The target is a YHS domain protein.

Target sequence: MSGTTGQRDRQMPGMTIGVMGSAGGDITAEVREQAYRLGEEIARRGLVLLTGACPGIPQESVKGASAHGGLVVGISPALDFAEHVQRYHSPTRGYNAIVYTGSGLMGREIENIRSSDAVVFISGRVGTLGEFAIAYDEGNIIGLLRGSGGITDHLPEIIQKLAKRTRAIVCIDDDPIGLLDQLEKVYRERERPQQLKLLTQHNPDGVEEGNGGQADAVQGQPA

Starting nanobody, numbered sequentially along the chain: EVQLVESGGGLVQPGGSLRLSCAASGRSLINDTLAWYRQAPGKGRELVAGINLQGSTKYADSVKGRFTISRDNAKNTLYLQMNSLRPEDTAVYYCAATSIIFQELEYLSEELLDYWGQGTLVTVSS

Structure prediction before any mutation:
Amino acid sequence: MSGTTGQRDRQMPGMTIGVMGSAGGDITAEVREQAYRLGEEIARRGLVLLTGACPGIPQESVKGASAHGGLVVGISPALDFAEHVQRYHSPTRGYNAIVYTGSGLMGREIENIRSSDAVVFISGRVGTLGEFAIAYDEGNIIGLLRGSGGITDHLPEIIQKLAKRTRAIVCIDDDPIGLLDQLEKVYRERERPQQLKLLTQHNPDGVEEGNGGQADAVQGQPA
Amino acid sequence: EVQLVESGGGLVQPGGSLRLSCAASGRSLINDTLAWYRQAPGKGRELVAGINLQGSTKYADSVKGRFTISRDNAKNTLYLQMNSLRPEDTAVYYCAATSIIFQELEYLSEELLDYWGQGTLVTVSS
Repeated sequence: MSGTTGQRDRQMPGMTIGVMGSAGGDITAEVREQAYRLGEEIARRGLVLLTGACPGIPQESVKGASAHGGLVVGISPALDFAEHVQRYHSPTRGYNAIVYTGSGLMGREIENIRSSDAVVFISGRVGTLGEFAIAYDEGNIIGLLRGSGGITDHLPEIIQKLAKRTRAIVCIDDDPIGLLDQLEKVYRERERPQQLKLLTQHNPDGVEEGNGGQADAVQGQPA
Repeated sequence: EVQLVESGGGLVQPGGSLRLSCAASGRSLINDTLAWYRQAPGKGRELVAGINLQGSTKYADSVKGRFTISRDNAKNTLYLQMNSLRPEDTAVYYCAATSIIFQELEYLSEELLDYWGQGTLVTVSS
């Protein structure tokens, strides 16, 4: 920031990276380090890290991001802080904010994925496969960290066998830095221009509800 | 070191056929999205055909029905069969690849292709 001009008007959220992977089990030190390095680089680039607020791979990425002052948001299955800690035993360290959805473990995954501009998969088991299926069917930008083991290393093979074509774009790299490079490039080339096009016909502050006698006219205006 | 090497270009009469090959080394193409691009004299580079890892294909309108893209993963090779050639098909043809998986090839763009061959010249003239 030069300090000689006003701050730029942010008309939409910054690029948000969702990080998915095993919440436990046998996670090797090498895979933990890869997740940490990914979180570190997300923060270094000024991107937003989004996770399901769960332990394991997602929390390793949070550690990396928070160590570099990153913006980290967690999407919790819980109704509030007490349930988050007492029922789910979920992490609290390193988050700038936690959104308490009350949607439960599975329900929260849809909110997590839809709130991400790109979703990265690292290692993982059947839950991670489920998250991939949602992201793939929704047509997301997807990153696969190759060599991280688990279900993630088998996803390109699974994609080959799928009959359904979607809008999904799948980036693969064995290096977290290179993977993030690909995700940002795809986002800038394909997704961001479409988002900006949509904004040309939208009020970034939203459209306010009118008075009683005028409410129908405002509500009936084109979207 | 990744290398893509095109071959099979040359001089052919209108109505003739050519088969271009692109051999890859230093990288397996099995999960890659692959494409042929061409550049005619005085023009920009344009997509001719693309193929994803699932075998789905896309063709430029100007070549549909005449050109066929295919891949042989065992030989790590991409092909372009060009039939019913026309003078306007005269161009340098480039093989290109990326590890990015496109489910719908309409999202493929020149800027997203990581590896490029040197090109092979195809001249269609009587």

All structures here are computer models, and every effect on binding is predicted from them rather than measured.

Q: In the binder's CDR3 loop, Ile101 lies against target Ile159, Val170 and Ile172 and shares a backbone hydrogen bond with Val170, while Glu104 touches target Arg167. What does I101Y+E104V do?

A: The pair is predicted to be deleterious, so the starting design remains the running best. The variant cannot be placed reliably on the target. Tyrosine may be too bulky for that aliphatic patch, but either replacement could be responsible.

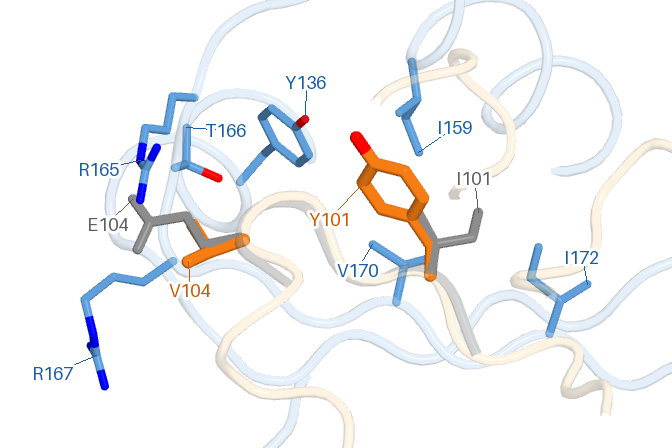
I101Y+E104V near target Ile159, Arg167, Val170 and Ile172, with old side chains gray, new ones orange and target residues blue. The close-ups each come from a single predicted structure, whose polar contacts are dashed; the discussion ignores those that don't recur across predictions.

Q: Binder Ser99, in CDR3, only grazes target Val170, Ile172 and Gln182. How does S99L fare?

A: This variant is expected to be a weaker binder and is set aside. Its modelled position is uncertain, so crowding by the larger leucine is only a possible reason.

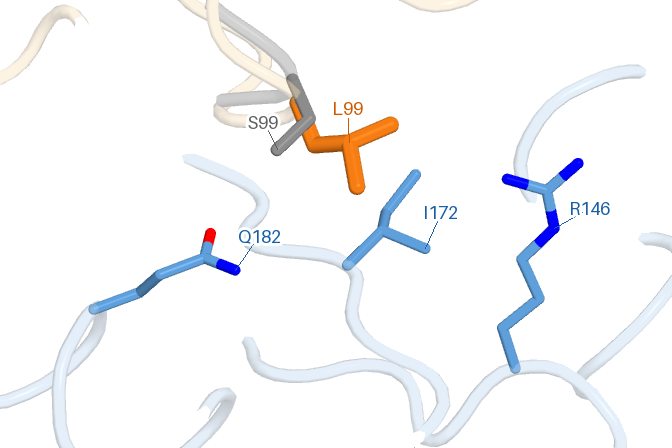
S99L with target Arg146, Ile172 and Gln182.

Q: In CDR3, Ile100 rests on target Cys171, and Leu112 on the target's helical Lys185 and Val186. What follows from I100T+L112K?

A: A much weaker binder is expected, and the pair is dropped. No dependable binding geometry emerges. Both replacements reduce hydrophobicity, and lysine may be repelled by target Lys185, though this round cannot separate their effects.

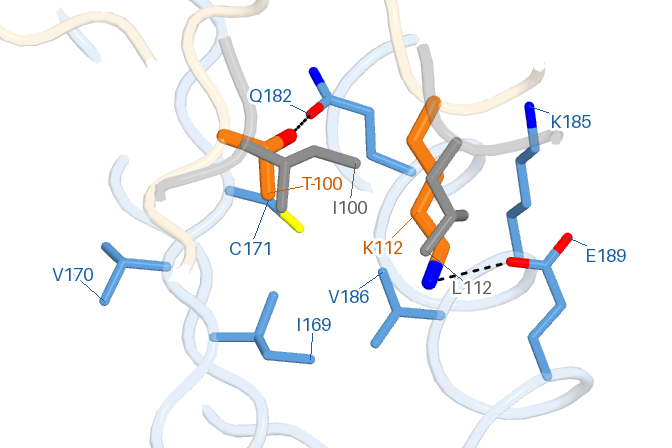
I100T+L112K with target Cys171, Lys185 and Val186.

Q: Gln103 in CDR3 hydrogen-bonds to target Tyr136 and contacts that ring, Thr166 and Ala168. What is the effect of Q103I?

A: It is predicted to be strongly beneficial, and the variant becomes the running best. Ile103 gives up the side-chain hydrogen bond but keeps those neighbours, reaches target Arg165 and forms a backbone hydrogen bond with target Ala168. Binder Gln54 now bonds to target Tyr136, while binder Glu104 leaves target Arg167. A β-branched side chain, which forks close to the backbone, favors an extended chain and may help the loop lie along the target's strand.

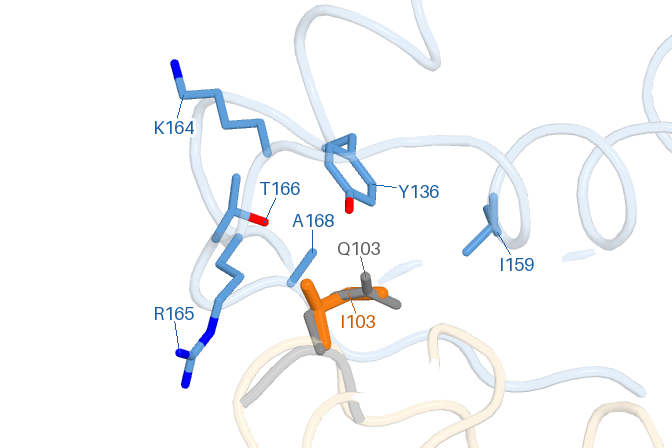
Q103I with target Tyr136, Arg165, Thr166 and Ala168.

Q: Binder Ile103 now sits among target Tyr136, Arg165, Thr166 and Ala168. What happens with I103T?

A: The replacement is predicted to be neutral, and isoleucine stays. Thr103 still touches target Tyr136 and Arg165, and bonds to the backbone of Thr166 in place of Ala168. Binder Gln54 loses its bond to target Leu162. Threonine is also β-branched, which suggests that shape matters more here than hydrophobicity.

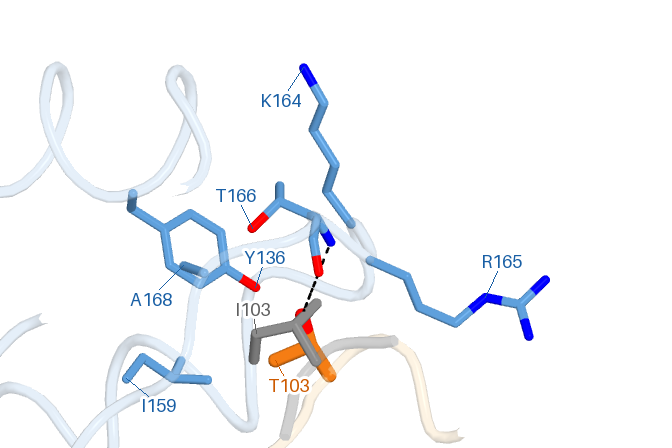
I103T with target Tyr136, Arg165, Thr166 and Ala168.

Q: Glu106 in CDR3 makes no lasting contact with the target. How does the charge reversal E106R turn out?

A: Predicted binding is about the same, so the running best stands. Arginine finds no steady partner either, which probably explains why the charge matters so little.

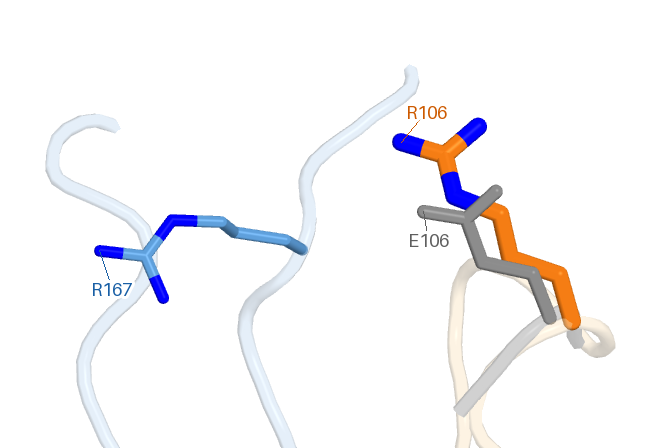
E106R with target Arg167.

Q: Binder Ile101 contacts target Ile159, Val170 and Ile172. Tyr107, also in CDR3, lies against target Arg167, Ile169 and Arg190, hydrogen-bonding to Arg167 and, through its backbone, to Arg190. What does I101Y+Y107W do?

A: The result is expected to be a far weaker binder and is not kept. Tyr101 retains the backbone bond to target Val170 but loses Ile172, and Trp107 loses target Ile169 and the bond to Arg167. In CDR2, Leu53 leaves target Ile159 and Gln160, and Gln54 loses its bond to target Tyr136, although binder Asp114 gains a salt bridge to target Lys185. The larger rings may wedge the surfaces apart, but neither can be blamed alone.

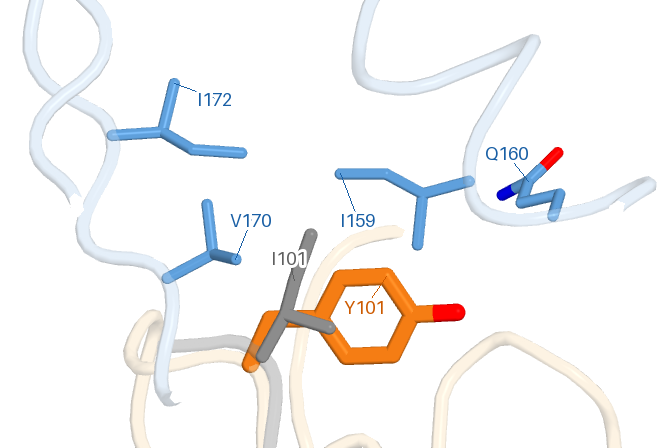
I101Y with target Ile159, Gln160, Val170 and Ile172.

Q: Asn31 in CDR1 lightly brushes target Pro156 and Gln160. What comes of N31P?

A: Proline is predicted to be deleterious and is discarded. It makes only faint contact with target Ile172, and binder Leu53 loses target Ile159. Its rigid backbone may reshape CDR1 and disturb the neighbouring loop.

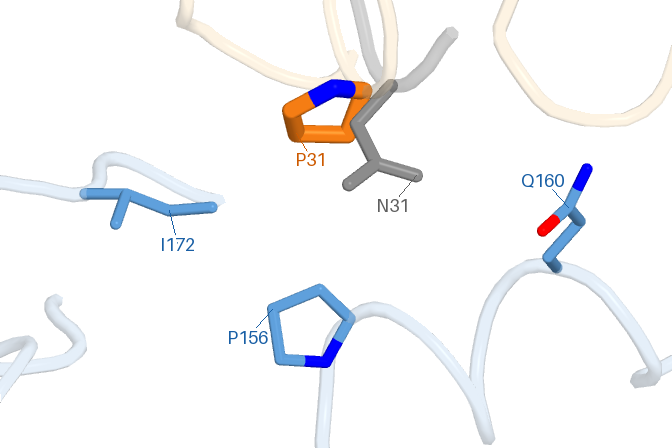
N31P with target Pro156, Gln160 and Ile172.

Q: Next door, binder Ile30 just reaches target Gln160. How does I30H compare?

A: It is expected to be neither a stronger nor a weaker binder, and isoleucine stays. Histidine makes the same glancing contact, suggesting that this position contributes little.

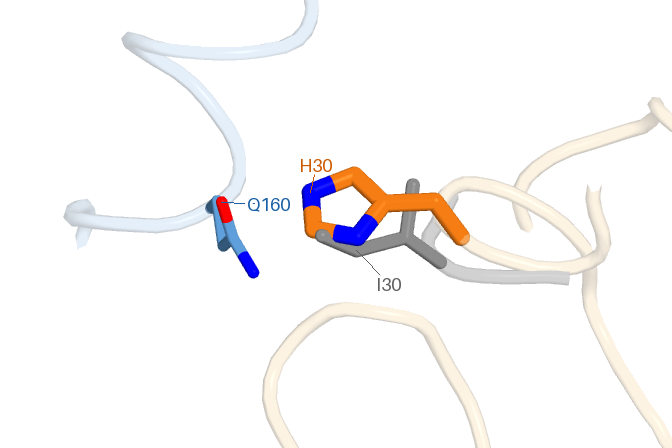
I30H with target Gln160.

Q: Binder Ile103 contacts target Tyr136, Arg165, Thr166 and Ala168, and binder Tyr107 contacts target Arg167, Ile169 and Arg190. What is the result of I103E+Y107L?

A: This round is predicted to be deleterious, leaving the running best unchanged. Glu103 holds only target Tyr136, forming a hydrogen bond to it as binder Gln54 loses its own. Leu107 keeps the tyrosine's neighbours but not its bond to target Arg167. The loss of β-branching at 103, the missing bond at 107, or both could account for the outcome.

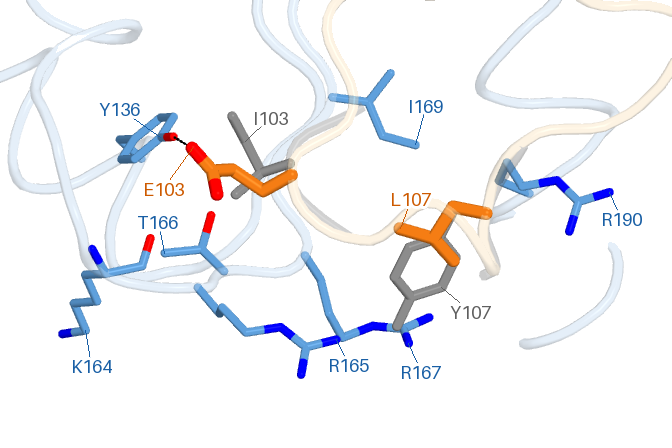
I103E+Y107L with target Tyr136, Arg167, Ile169 and Arg190.

Q: Phe102 in CDR3 leans on Ile169 of the target's strand. What does F102V change?

A: The predicted effect is neutral, and phenylalanine is retained. Val102 hardly reaches target Ile169, and binder Ile103 loses its packing against target Ala168. New links may compensate: binder Glu104 bonds to the backbone of target Thr166, and binder Asp114 pairs with target Lys185.

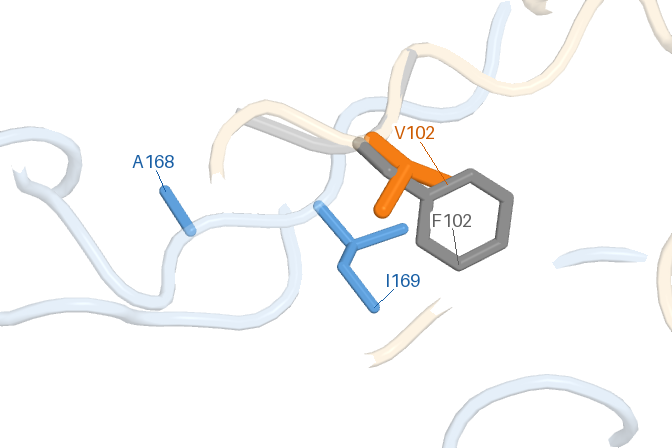
F102V with target Ala168 and Ile169.

Q: In the running best, binder Glu104 touches Thr166 in a target loop. How does E104D fare?

A: The variant is expected to be a stronger binder and becomes the running best, carrying Q103I+E104D. Asp104 contacts target Arg165 and makes a backbone hydrogen bond with target Thr166. The shorter side chain may let the backbones meet while keeping a negative charge beside this basic loop.

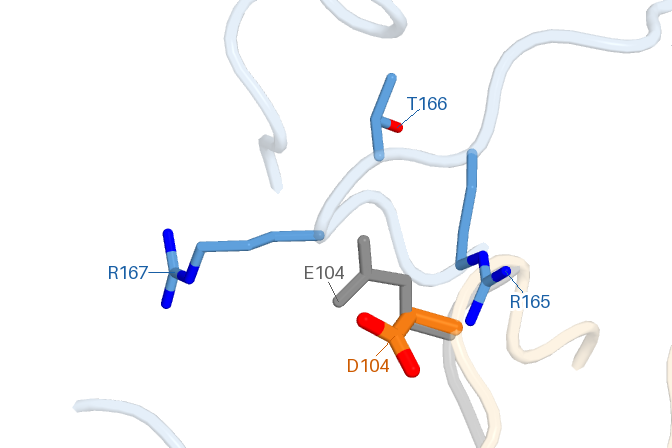
E104D with target Arg165, Thr166 and Arg167.

Q: Binder Asn31 has slight contact with target Pro156, as does binder Ser99 with target Val170, Ile172 and Gln182. What follows from N31Y+S99G?

A: Together they are predicted to be beneficial, and both join the running best. Tyr31 lies across Pro156, Glu157 and Gln160 of a target helix, while Gly99 only skims target Val170 and Ile172. The ring's broader contact is a plausible reason, but glycine may also give CDR3 room, and neither is tested alone.

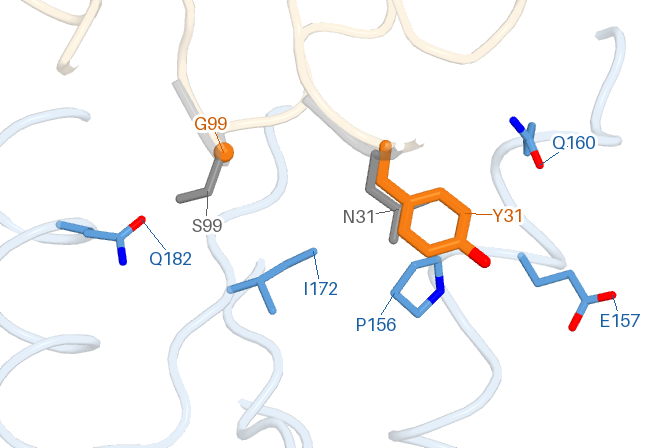
N31Y+S99G with target Pro156, Glu157, Gln160 and Ile172.

Q: Gln54 in CDR2 touches target Gln160 and hydrogen-bonds to target Tyr136 and to the backbone of Ile159 and Leu162. What happens with Q54R?

A: It is predicted to be severely deleterious, so glutamine stays. Arg54 bonds to the target backbone at Leu162, Ala163 and Lys164, but not to Tyr136. Binder Ile103 and Asp104 lose their backbone bonds to target Ala168 and Thr166, although binder Asp114 gains a salt bridge to target Lys185. The long, positive side chain probably upsets the fit between CDR3 and the target's basic loop.

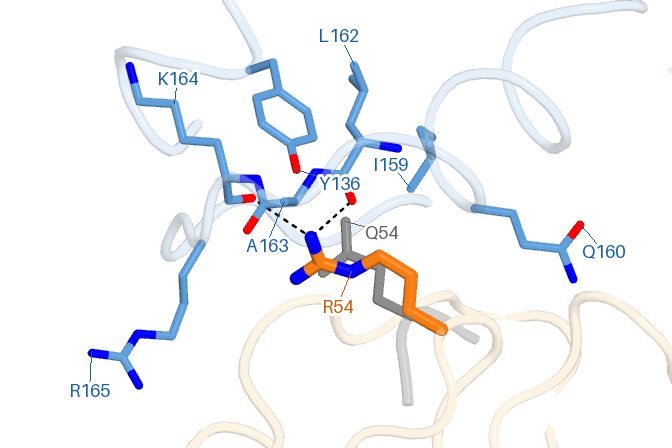
Q54R with target Tyr136, Ile159, Leu162, Ala163 and Lys164.

Q: Binder Tyr31 covers target Pro156, Glu157 and Gln160, while binder Gln54 links target Tyr136, Ile159 and Leu162. What does Y31F+Q54R do?

A: A far weaker binder is expected, and neither replacement is kept. Phe31 preserves the tyrosine's contacts, but Arg54 again lacks the bond to target Tyr136. Binder Ile103, Asp104 and Tyr107 lose backbone bonds to the target, while binder Leu53 gains one to target Gln160. Given the previous round, arginine is the likely cause.

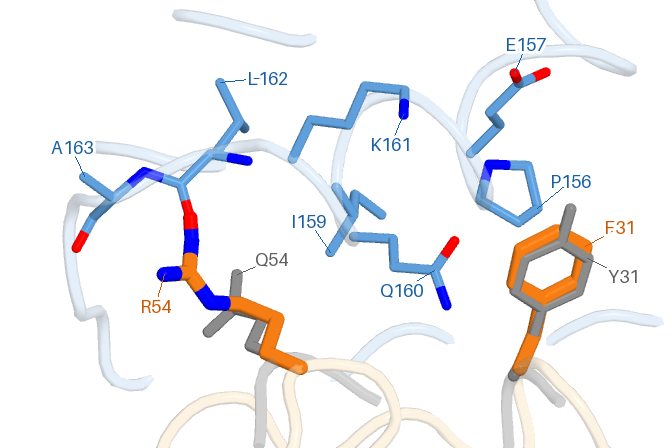
Y31F+Q54R with target Pro156, Glu157, Gln160 and Leu162.

Q: Binder Phe102 still rests on target Ile169. What is the effect of F102A?

A: Alanine is predicted to be deleterious and is not adopted. It loses target Ile169 and merely brushes Ala168. A methyl group seems too small to cover this spot, even with a new hydrogen bond from binder Ser109 to target Glu189.

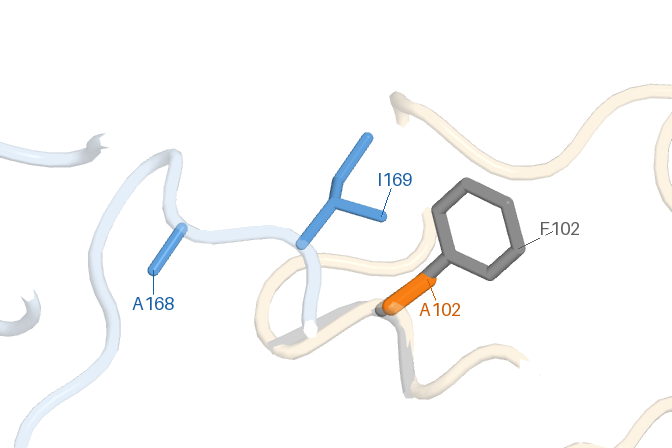
F102A with target Ala168 and Ile169.

Q: At the same contact between binder Phe102 and target Ile169, how does F102I turn out?

A: This replacement is predicted to be neutral, so phenylalanine remains. Ile102 lightly touches target Ala168 and Ile169. Binder Asp114 gains a salt bridge to target Lys185, while binder Tyr107 loses its backbone bond to target Arg190. As with valine, a medium-sized hydrophobic side chain appears sufficient.

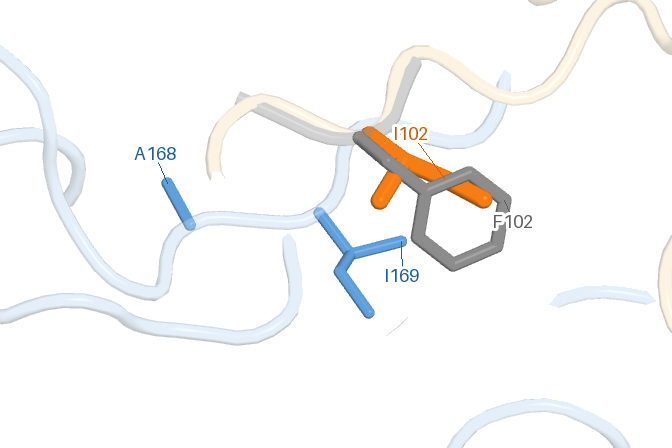
F102I with target Ala168 and Ile169.

The overall best design carries N31Y+S99G+Q103I+E104D and is expected to be a much stronger binder than the start, with a confidently modelled interface.

Final sequence: EVQLVESGGGLVQPGGSLRLSCAASGRSLIYDTLAWYRQAPGKGRELVAGINLQGSTKYADSVKGRFTISRDNAKNTLYLQMNSLRPEDTAVYYCAATGIIFIDLEYLSEELLDYWGQGTLVTVSS

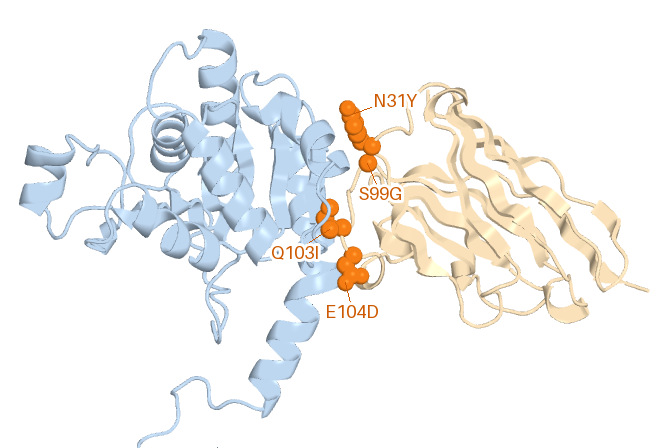
The whole final complex, with the target pale blue, the binder pale orange and the side chains that differ from the start as orange spheres.

The predictions favor a binder whose CDR3 follows the target from Arg165 to Ile172, making backbone hydrogen bonds from binder positions 101, 103 and 104. They favor isoleucine at 100 and 101, a hydrophobic residue at least as large as valine at 102, a β-branched residue at 103, and aspartate over glutamate at 104. Binder Tyr107 and Leu112 extend the interface to the target helix bearing Lys185 and Arg190. Positions 100, 101, 107 and 112 are varied only in pairs, so their individual needs are less certain.

Around the target's Pro156 to Gln160 helix, the models favor binder Leu53 and Gln54, together with a tyrosine at 31 that is supported only in combination with glycine at 99. Binder positions 30 and 106 tolerate the replacements tried. The predictions argue against arginine at 54, proline at 31, leucine at 99 and alanine at 102, and against pairs that enlarge 101 and 107 or make 100 and 112 polar.